A nanobody against the DRBM domain of Ribonuclease 3

The target, the DRBM domain of Ribonuclease 3 from Leptospira borgpetersenii serovar Hardjo-bovis: DYKTQLQEYSQKHFKTLPVYRMKGESGPDHSKMFQVSVRIRDQWEASGYGASKKIAEQNAAKELYIRIRR

The starting binder, a nanobody of 122 residues: QVQLQESGGGLVQAGGSLRLSCAVSGSISKIEVMDWYRQAPGKQRELVASLLIASGPDYADSVKGRFTITRDNAKNTVYLQMNSLKPEDTAVYYCHAIAKSAGGGDLGDEYWGQGTQVTVSS

Predicted complex (target, then binder):
Amino acid sequence: DYKTQLQEYSQKHFKTLPVYRMKGESGPDHSKMFQVSVRIRDQWEASGYGASKKIAEQNAAKELYIRIRR
Amino acid sequence: QVQLQESGGGLVQAGGSLRLSCAVSGSISKIEVMDWYRQAPGKQRELVASLLIASGPDYADSVKGRFTITRDNAKNTVYLQMNSLKPEDTAVYYCHAIAKSAGGGDLGDEYWGQGTQVTVSS
Repeated sequence: DYKTQLQEYSQKHFKTLPVYRMKGESGPDHSKMFQVSVRIRDQWEASGYGASKKIAEQNAAKELYIRIRR
Repeated sequence: QVQLQESGGGLVQAGGSLRLSCAVSGSISKIEVMDWYRQAPGKQRELVASLLIASGPDYADSVKGRFTITRDNAKNTVYLQMNSLKPEDTAVYYCHAIAKSAGGGDLGDEYWGQGTQVTVSS
């Protein structure tokens, strides 16, 4: 999964771990959407959205992993 | 919860040495990264040294060969040995930690100390 891939890449190349932050939630109570950001140092940051915190984290990790691998 | 407290800062002449300490308390076993940052007046905070617990240390180019980060697990303390100090090293130095929960999928927690002033006179 992308959280694991991002973590391994971050440890190898930046000697640190990604840090995830809850940014917010929106939508009606029965279908909330969560926004999570992920940051590596002060250099890399991306956001992800999902119907759960875990899904939002995976999407944020995917976005950042794809970006930093370019 | 993790608490970080720096000590060891002060005034030193160029060419001298200082050793900074960062005492760590609380949920120590969850800490996976320990860093030192510094911030000079009017400048952005910058990474100085990093210690990923599972591997070795890394350093900013400006301090390589002069600064050494180490950890004493028995004392729950991280050190920054600063040798051959230059006026450009003058800054507030901050201890920083990243803690992770079990499972690898949890939100990470980031912790900062209050900072300790280092002043290097010419």

The site takes in the target's helix residues K3, Q11 and E57, its strand residues V19, Y20, R21, M22 and R39, and its loop residues K15, T16, L17 and R41. It mixes hydrophobic side chains with many positive charges. Numbering runs sequentially along each chain and follows no antibody scheme.

All structures and binding effects here are computed predictions and may be mistaken. Each step makes its substitutions in the running best, which at first is the starting binder.

Step 1. Q: Does D to F at position 106 leave binding better or worse than in the running best? A: Worse, by prediction. The binder's D106, in CDR3, lies at the edge of contact with target K3 and E57. With phenylalanine there, the binder cannot be placed reliably on the target. A bulky, nonpolar ring may be a poor neighbour for these charged residues. D106 stays.

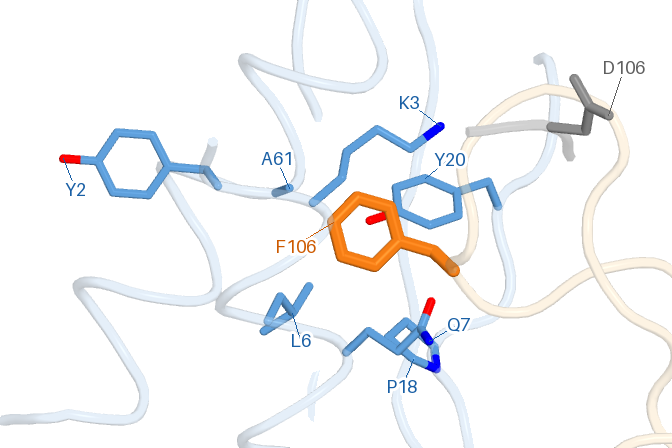
D to F at position 106, overlaid on the earlier pose, with the old side chain gray, the new one orange and target residues including K3, Q7 and Y20 blue. Here and below, any dashes link polar atoms that lie close in one sampled model; only those that persist from model to model count as bonds in the text.

Step 2. Q: How do L to H at position 52 and G to Y at position 104 alter recognition of the target? A: Predicted recognition is about unchanged. In CDR2, L52 rests against target Q11 and K15, whereas H52 meets L17. In CDR3, G104 grazes target K3, whereas Y104 lies against K53. The binder shifts, bringing its D35, Y37 and L47 to target R39 while its E32 and V33 lose their hold on the target's T16 and L17 stretch. Gains and losses may cancel, and neither substitution is kept.

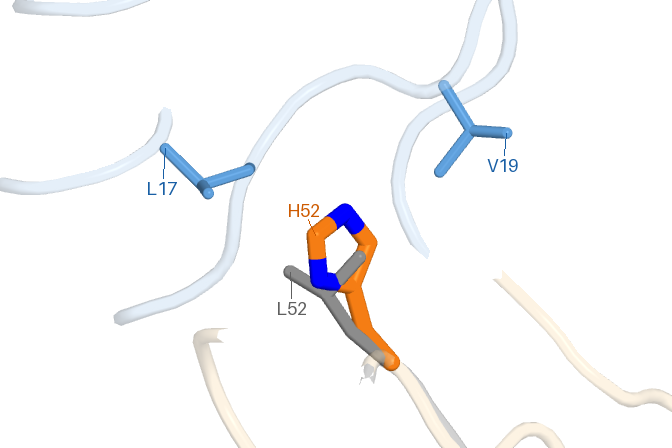
L to H at position 52, with the old binder overlaid on the new pose, beside target L17 and V19.

Step 3. Q: Does D to Q at position 58 strengthen binding? A: No, predicted binding gets weaker. D58, in CDR2, sits against target K15, and the glutamine variant finds no dependable docking position. Glutamine is polar but neutral, so the likely cost is the loss of a negative charge beside the lysine. D58 stays.

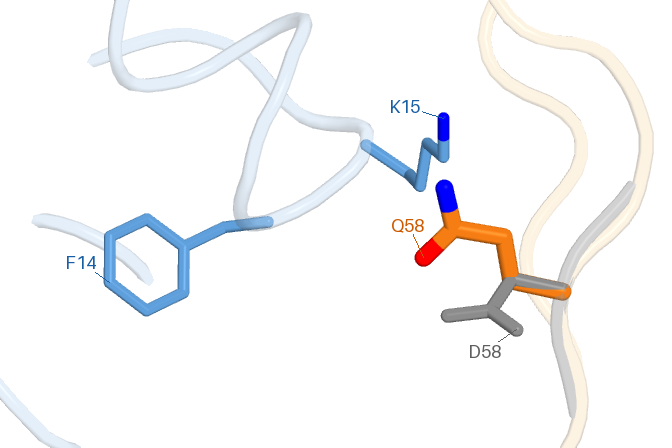
D to Q at position 58, overlaid on the earlier pose, with target F14 and K15.

Step 4. Q: What is the verdict on A to R at position 102? A: Neutral, as modelled. Neither side chain at this CDR3 position makes lasting contact with the target. Elsewhere, binder Y37 gains a hydrogen bond to target R41, the salt bridge to target R21 passes from binder E110 to D109, and binder V33 leaves target T16. This looks like an even trade, and A102 stays.

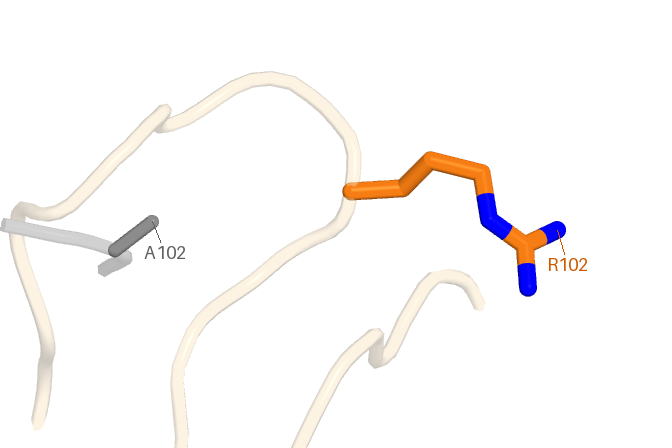
A to R at position 102, with the old binder overlaid on the new pose and no target residue near enough to draw.

Step 5. Q: Is the variant with G to A at position 108 worse at binding than the running best? A: No, it is predicted to be better. G108, in CDR3, brushes target V19, Y20 and R21, and A108 brushes P18, V19 and Y20. The binder's framework Y37 also gains a hydrogen bond to target R41. Alanine's own contacts are light, so it may help by restricting a backbone that glycine leaves flexible. A108 joins the running best.

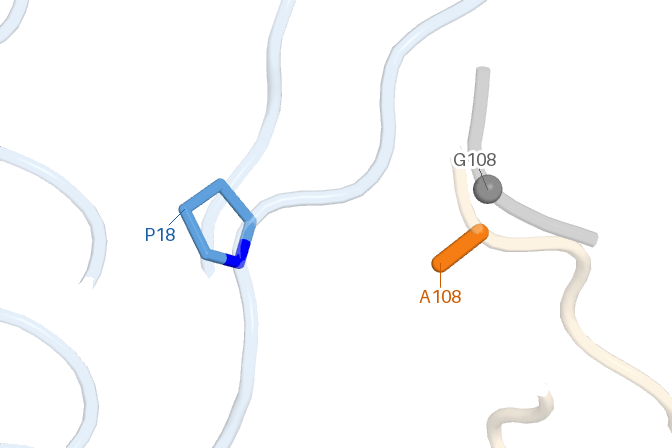
G to A at position 108, with target P18.

Step 6. Q: Do K to R at position 100 and A to G at position 108 leave binding better or worse? A: Far worse, the prediction says. In the running best, K100 in CDR3 has no stable target partner, and A108 lightly meets target P18, V19 and Y20. The variant has no trustworthy pose. Restoring glycine undoes the previous gain, but its effect cannot be separated from that of the arginine. Both substitutions are dropped.

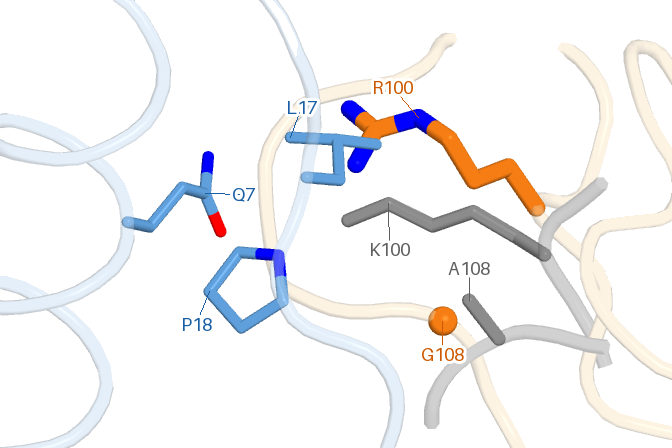
A to G at position 108 and K to R at position 100, with target Q7, L17 and P18.

Step 7. Q: How does S to D at position 50 alter recognition? A: Computed recognition worsens sharply. S50, in CDR2, only just reaches target K15 and R41. An acid might seem a natural partner for both, yet the variant cannot be docked with confidence. Perhaps there is too little room or water for another charge near binder D35 and D58, though the contacts do not settle this. S50 stays.

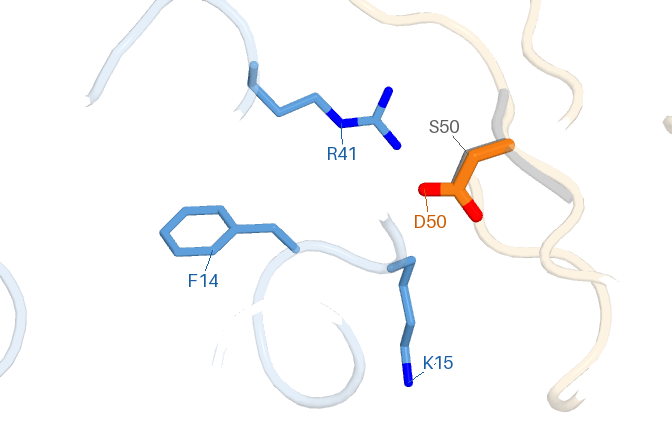
S to D at position 50, overlaid on the earlier pose, with target F14, K15 and R41.

Step 8. Q: Do L to Y at position 52 and I to L at position 98 strengthen binding? A: No, binding is expected to weaken. Position 52 trades packing against target Q11 and K15 for a hydrogen bond to R39. Position 98, in CDR3, moves from target L17 and V19 to V19 and R21. As the binder shifts, its D35 switches its salt bridge from target R41 to R39, its L47 meets target R39 and D42, and its E32 and V33 lose target L17 and T16 respectively. The new arrangement seems a poorer fit, but neither substitution can be blamed alone, and neither is kept.

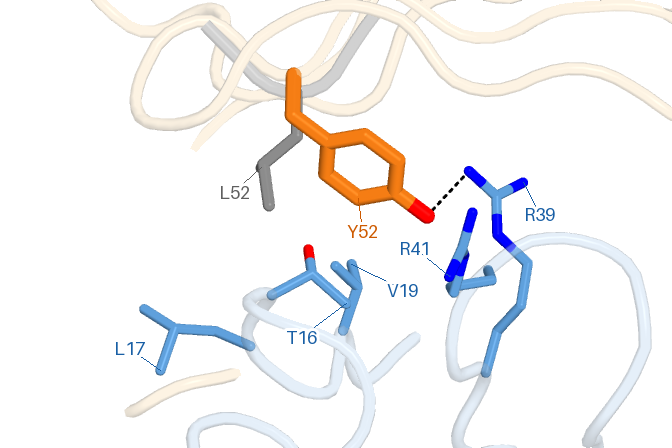
L to Y at position 52, with the old binder overlaid on the new pose, near target L17, R39 and R41.

Step 9. Q: What is the verdict on D to Y at position 35? A: Strongly detrimental, by prediction. D35, in CDR1, forms a salt bridge with target R41, and with tyrosine no reliable complex emerges. The substitution removes the charge and adds a large ring, either of which could disrupt that pairing. D35 stays.

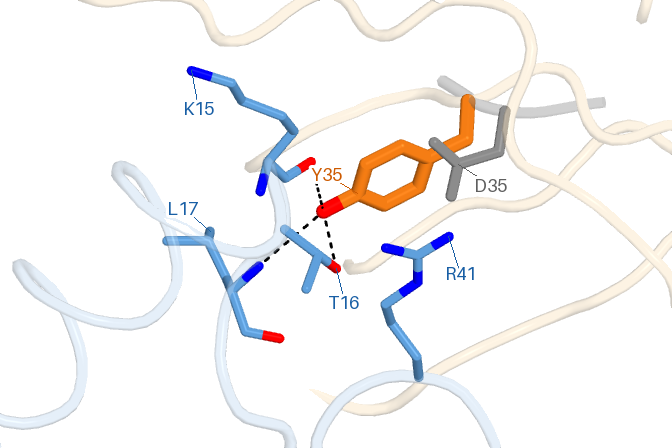
D to Y at position 35, with target K15, T16, L17 and R41.

Step 10. Q: Is the variant with D to H at position 106 worse at binding than the running best? A: No, the two are predicted to be comparable. In the running best, D106 now lies against target K3, and histidine does the same. A negative charge therefore seems dispensable here, at least when a polar side chain of moderate size keeps the contact. With nothing gained, D106 stays.

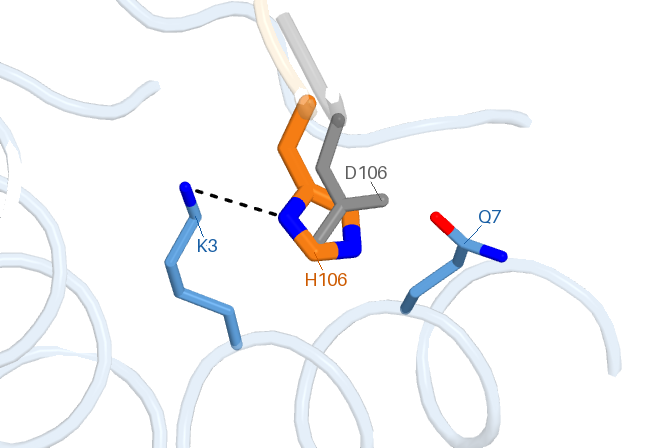
D to H at position 106, with target K3 and Q7.

Step 11. Q: Does S to L at position 101 leave binding better or worse? A: Far better, as computed. Neither serine nor leucine at this CDR3 position holds a steady contact with the target. Elsewhere, binder V33 loses target T16, and binder R45 loses its salt bridge with target D42. The contacts do not explain the gain, although leucine might help to settle the shape of the loop. L101 is carried forward.

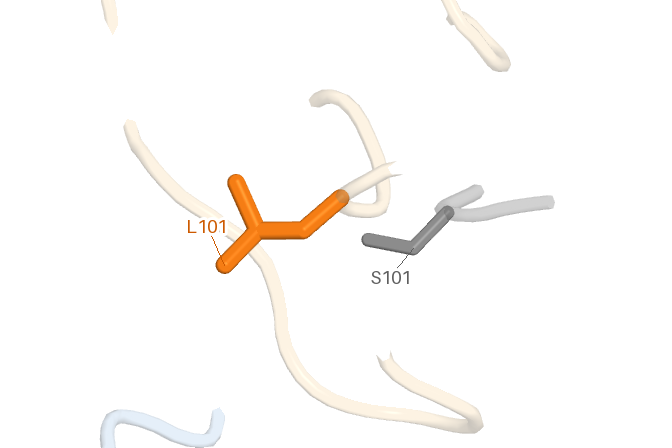
S to L at position 101, with no target residue near enough to draw.

Step 12. Q: How do L to F at position 52 and L to I at position 107 alter recognition? A: Predicted recognition becomes much worse. Binder L52 nestles against target Q11, K15 and T16, while L107, in CDR3, covers target Y20, R21 and M22. The variant has no convincing placement. Both replacements remain hydrophobic, which suggests that shape matters at one or both positions. The two leucines stay.

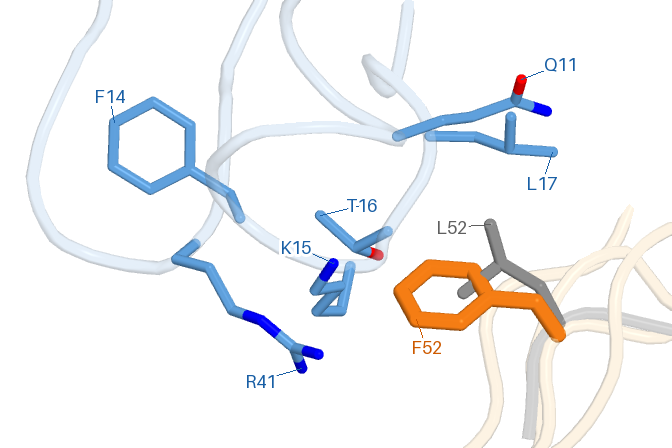
L to F at position 52, overlaid on the earlier pose, with target residues including Q11, K15 and T16.

Step 13. Q: Does E to R at position 32 strengthen binding? A: No, modelled binding gets weaker. Both side chains at this CDR1 position lean on target L17, and binder R45 even regains its salt bridge with target D42, so the contacts alone do not account for the loss. One plausible cause is the change from negative to positive charge facing a site rich in lysine and arginine. E32 stays.

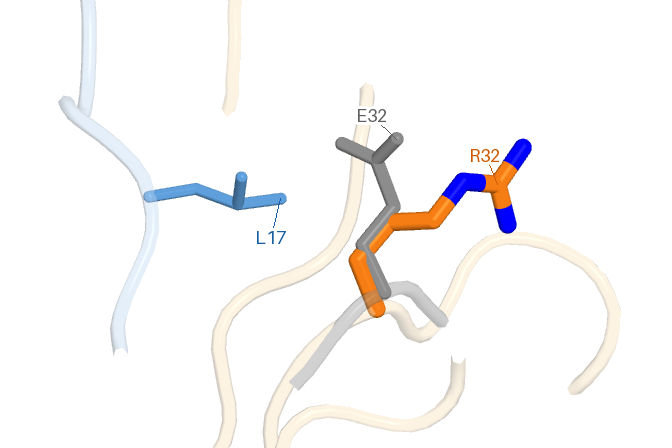
E to R at position 32, with target L17.

Step 14. Q: What is the verdict on D to W at position 109? A: Highly detrimental, in the prediction. D109, in CDR3, makes a salt bridge with target R21. Tryptophan instead spreads over target Y20, R21, M22, V36 and E57, and the binder moves. Its L107 reaches target K3, and its E110 gains a backbone hydrogen bond with target Y20. However, its E32 and V33 leave target L17, and its D35 loses the salt bridge with target R41. The broad new patch apparently cannot repay the lost charge pairs and CDR1 packing. D109 stays.

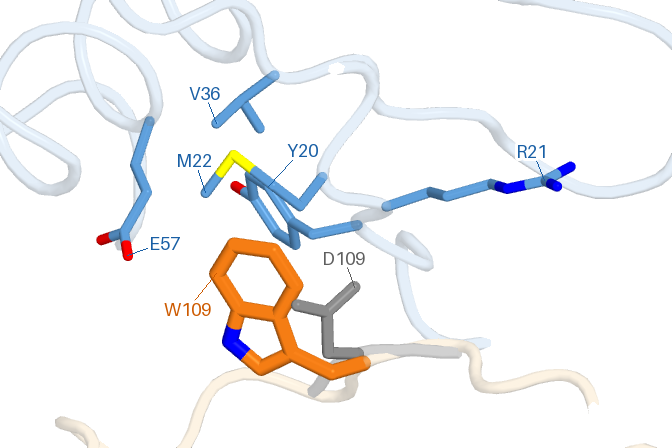
D to W at position 109, with the old binder overlaid on the new pose, beside target Y20, R21, M22, V36 and E57.

Step 15. Q: Is the variant with D to Y at position 106 worse at binding than the running best? A: Yes, it is predicted to be far worse. By now D106 both touches target K3 and forms a salt bridge with it, despite lying near the like charge of target E57. Tyrosine gives up that bridge, contacts target K3, T4 and Q7, and hydrogen bonds to T4. Binder V33 regains target T16, and binder R45 pairs with target D42 but comes close to the positive R39. Since histidine is tolerated and phenylalanine is not, the larger ring may matter more than the lost charge. D106 stays.

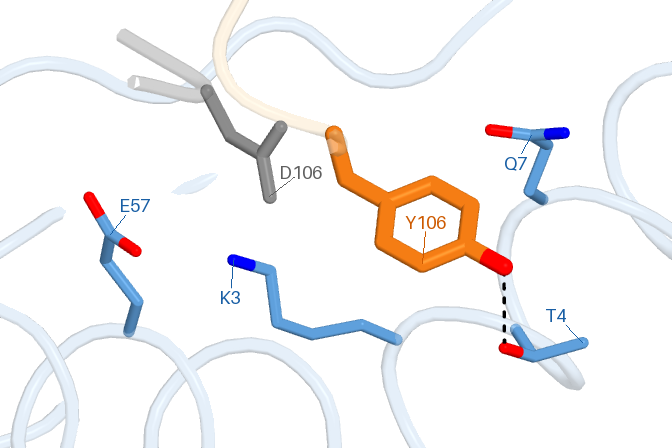
D to Y at position 106, with target K3, T4, Q7 and E57.

Step 16. Q: Do K to R at position 30 and S to P at position 50 leave binding better or worse? A: Far better, by prediction. Position 30, in CDR1, has no lasting target contact before or after. Where S50 only skims target K15 and R41, P50 presses against K15, and binder D58 gains a salt bridge with that same lysine. Proline may supply a compact nonpolar surface that helps to position K15, but the two substitutions arrive together, so neither earns the credit alone. Both enter the running best.

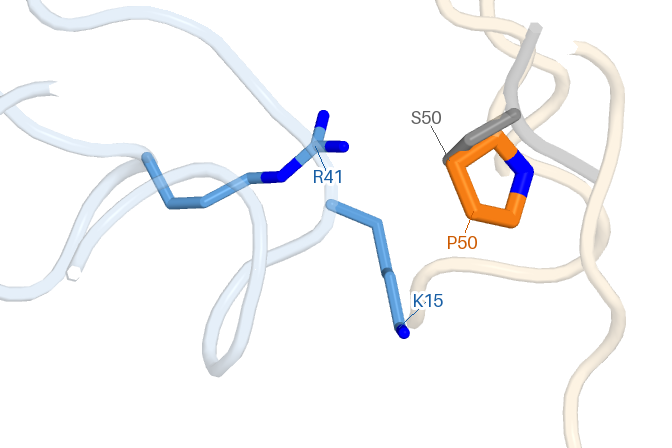
S to P at position 50, with target K15 and R41.

Step 17. Q: How does I to F at position 98 alter recognition? A: Modelled recognition worsens greatly. Binder I98 rests on target V19, and phenylalanine reaches both L17 and V19. Touching more of the target does not ensure a better fit. The rigid ring may crowd a space that suits isoleucine, although the contacts do not show the cause. I98 stays.

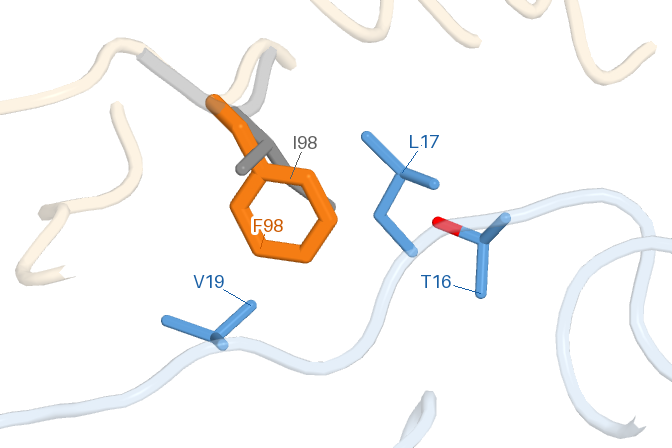
I to F at position 98, with target T16, L17 and V19.

The overall best is the design from step 16: QVQLQESGGGLVQAGGSLRLSCAVSGSISRIEVMDWYRQAPGKQRELVAPLLIASGPDYADSVKGRFTITRDNAKNTVYLQMNSLKPEDTAVYYCHAIAKLAGGGDLADEYWGQGTQVTVSS

It carries K to R at position 30, S to P at position 50, S to L at position 101 and G to A at position 108. It is predicted to bind far better than the starting binder, and its interface is modelled with confidence.

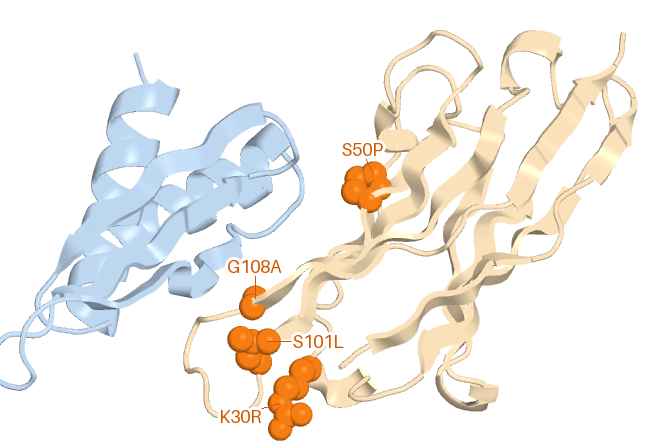
The final complex, with the target pale blue, the binder pale orange and the side chains that differ from the start as orange spheres.

What, then, does this target want from a binder? The predictions favor acidic side chains facing its positive charges: binder D35 with target R41, D58 with K15, D109 with R21 and E110 with R39. Binder D106 pairs with target K3, though histidine serves about as well in an earlier design. The binder's framework Y37 and L47 give further support at target R41.

Among those charges, the predictions favor aliphatic packing. Binder P50 and L52 sit against the target loop around K15, binder V33 joins E32 on target L17, binder I98 meets target V19, and binder L107 covers target Y20 to M22. They also favor alanine at binder position 108, whose backbone hydrogen bonds with that of target Y20 in the final complex, and leucine at 101, despite its lack of steady contact.

The changes to avoid, on these predictions, are large aromatic side chains at binder positions 35, 98, 106 and 109, arginine at 32 and glutamine in place of the acid at 58. Aromatic rings at 52 bring no gain either, though they appear only alongside other substitutions. Aspartate at 50 fares very poorly, so even on this positive surface the predictions favor an acid only where it is suitably placed.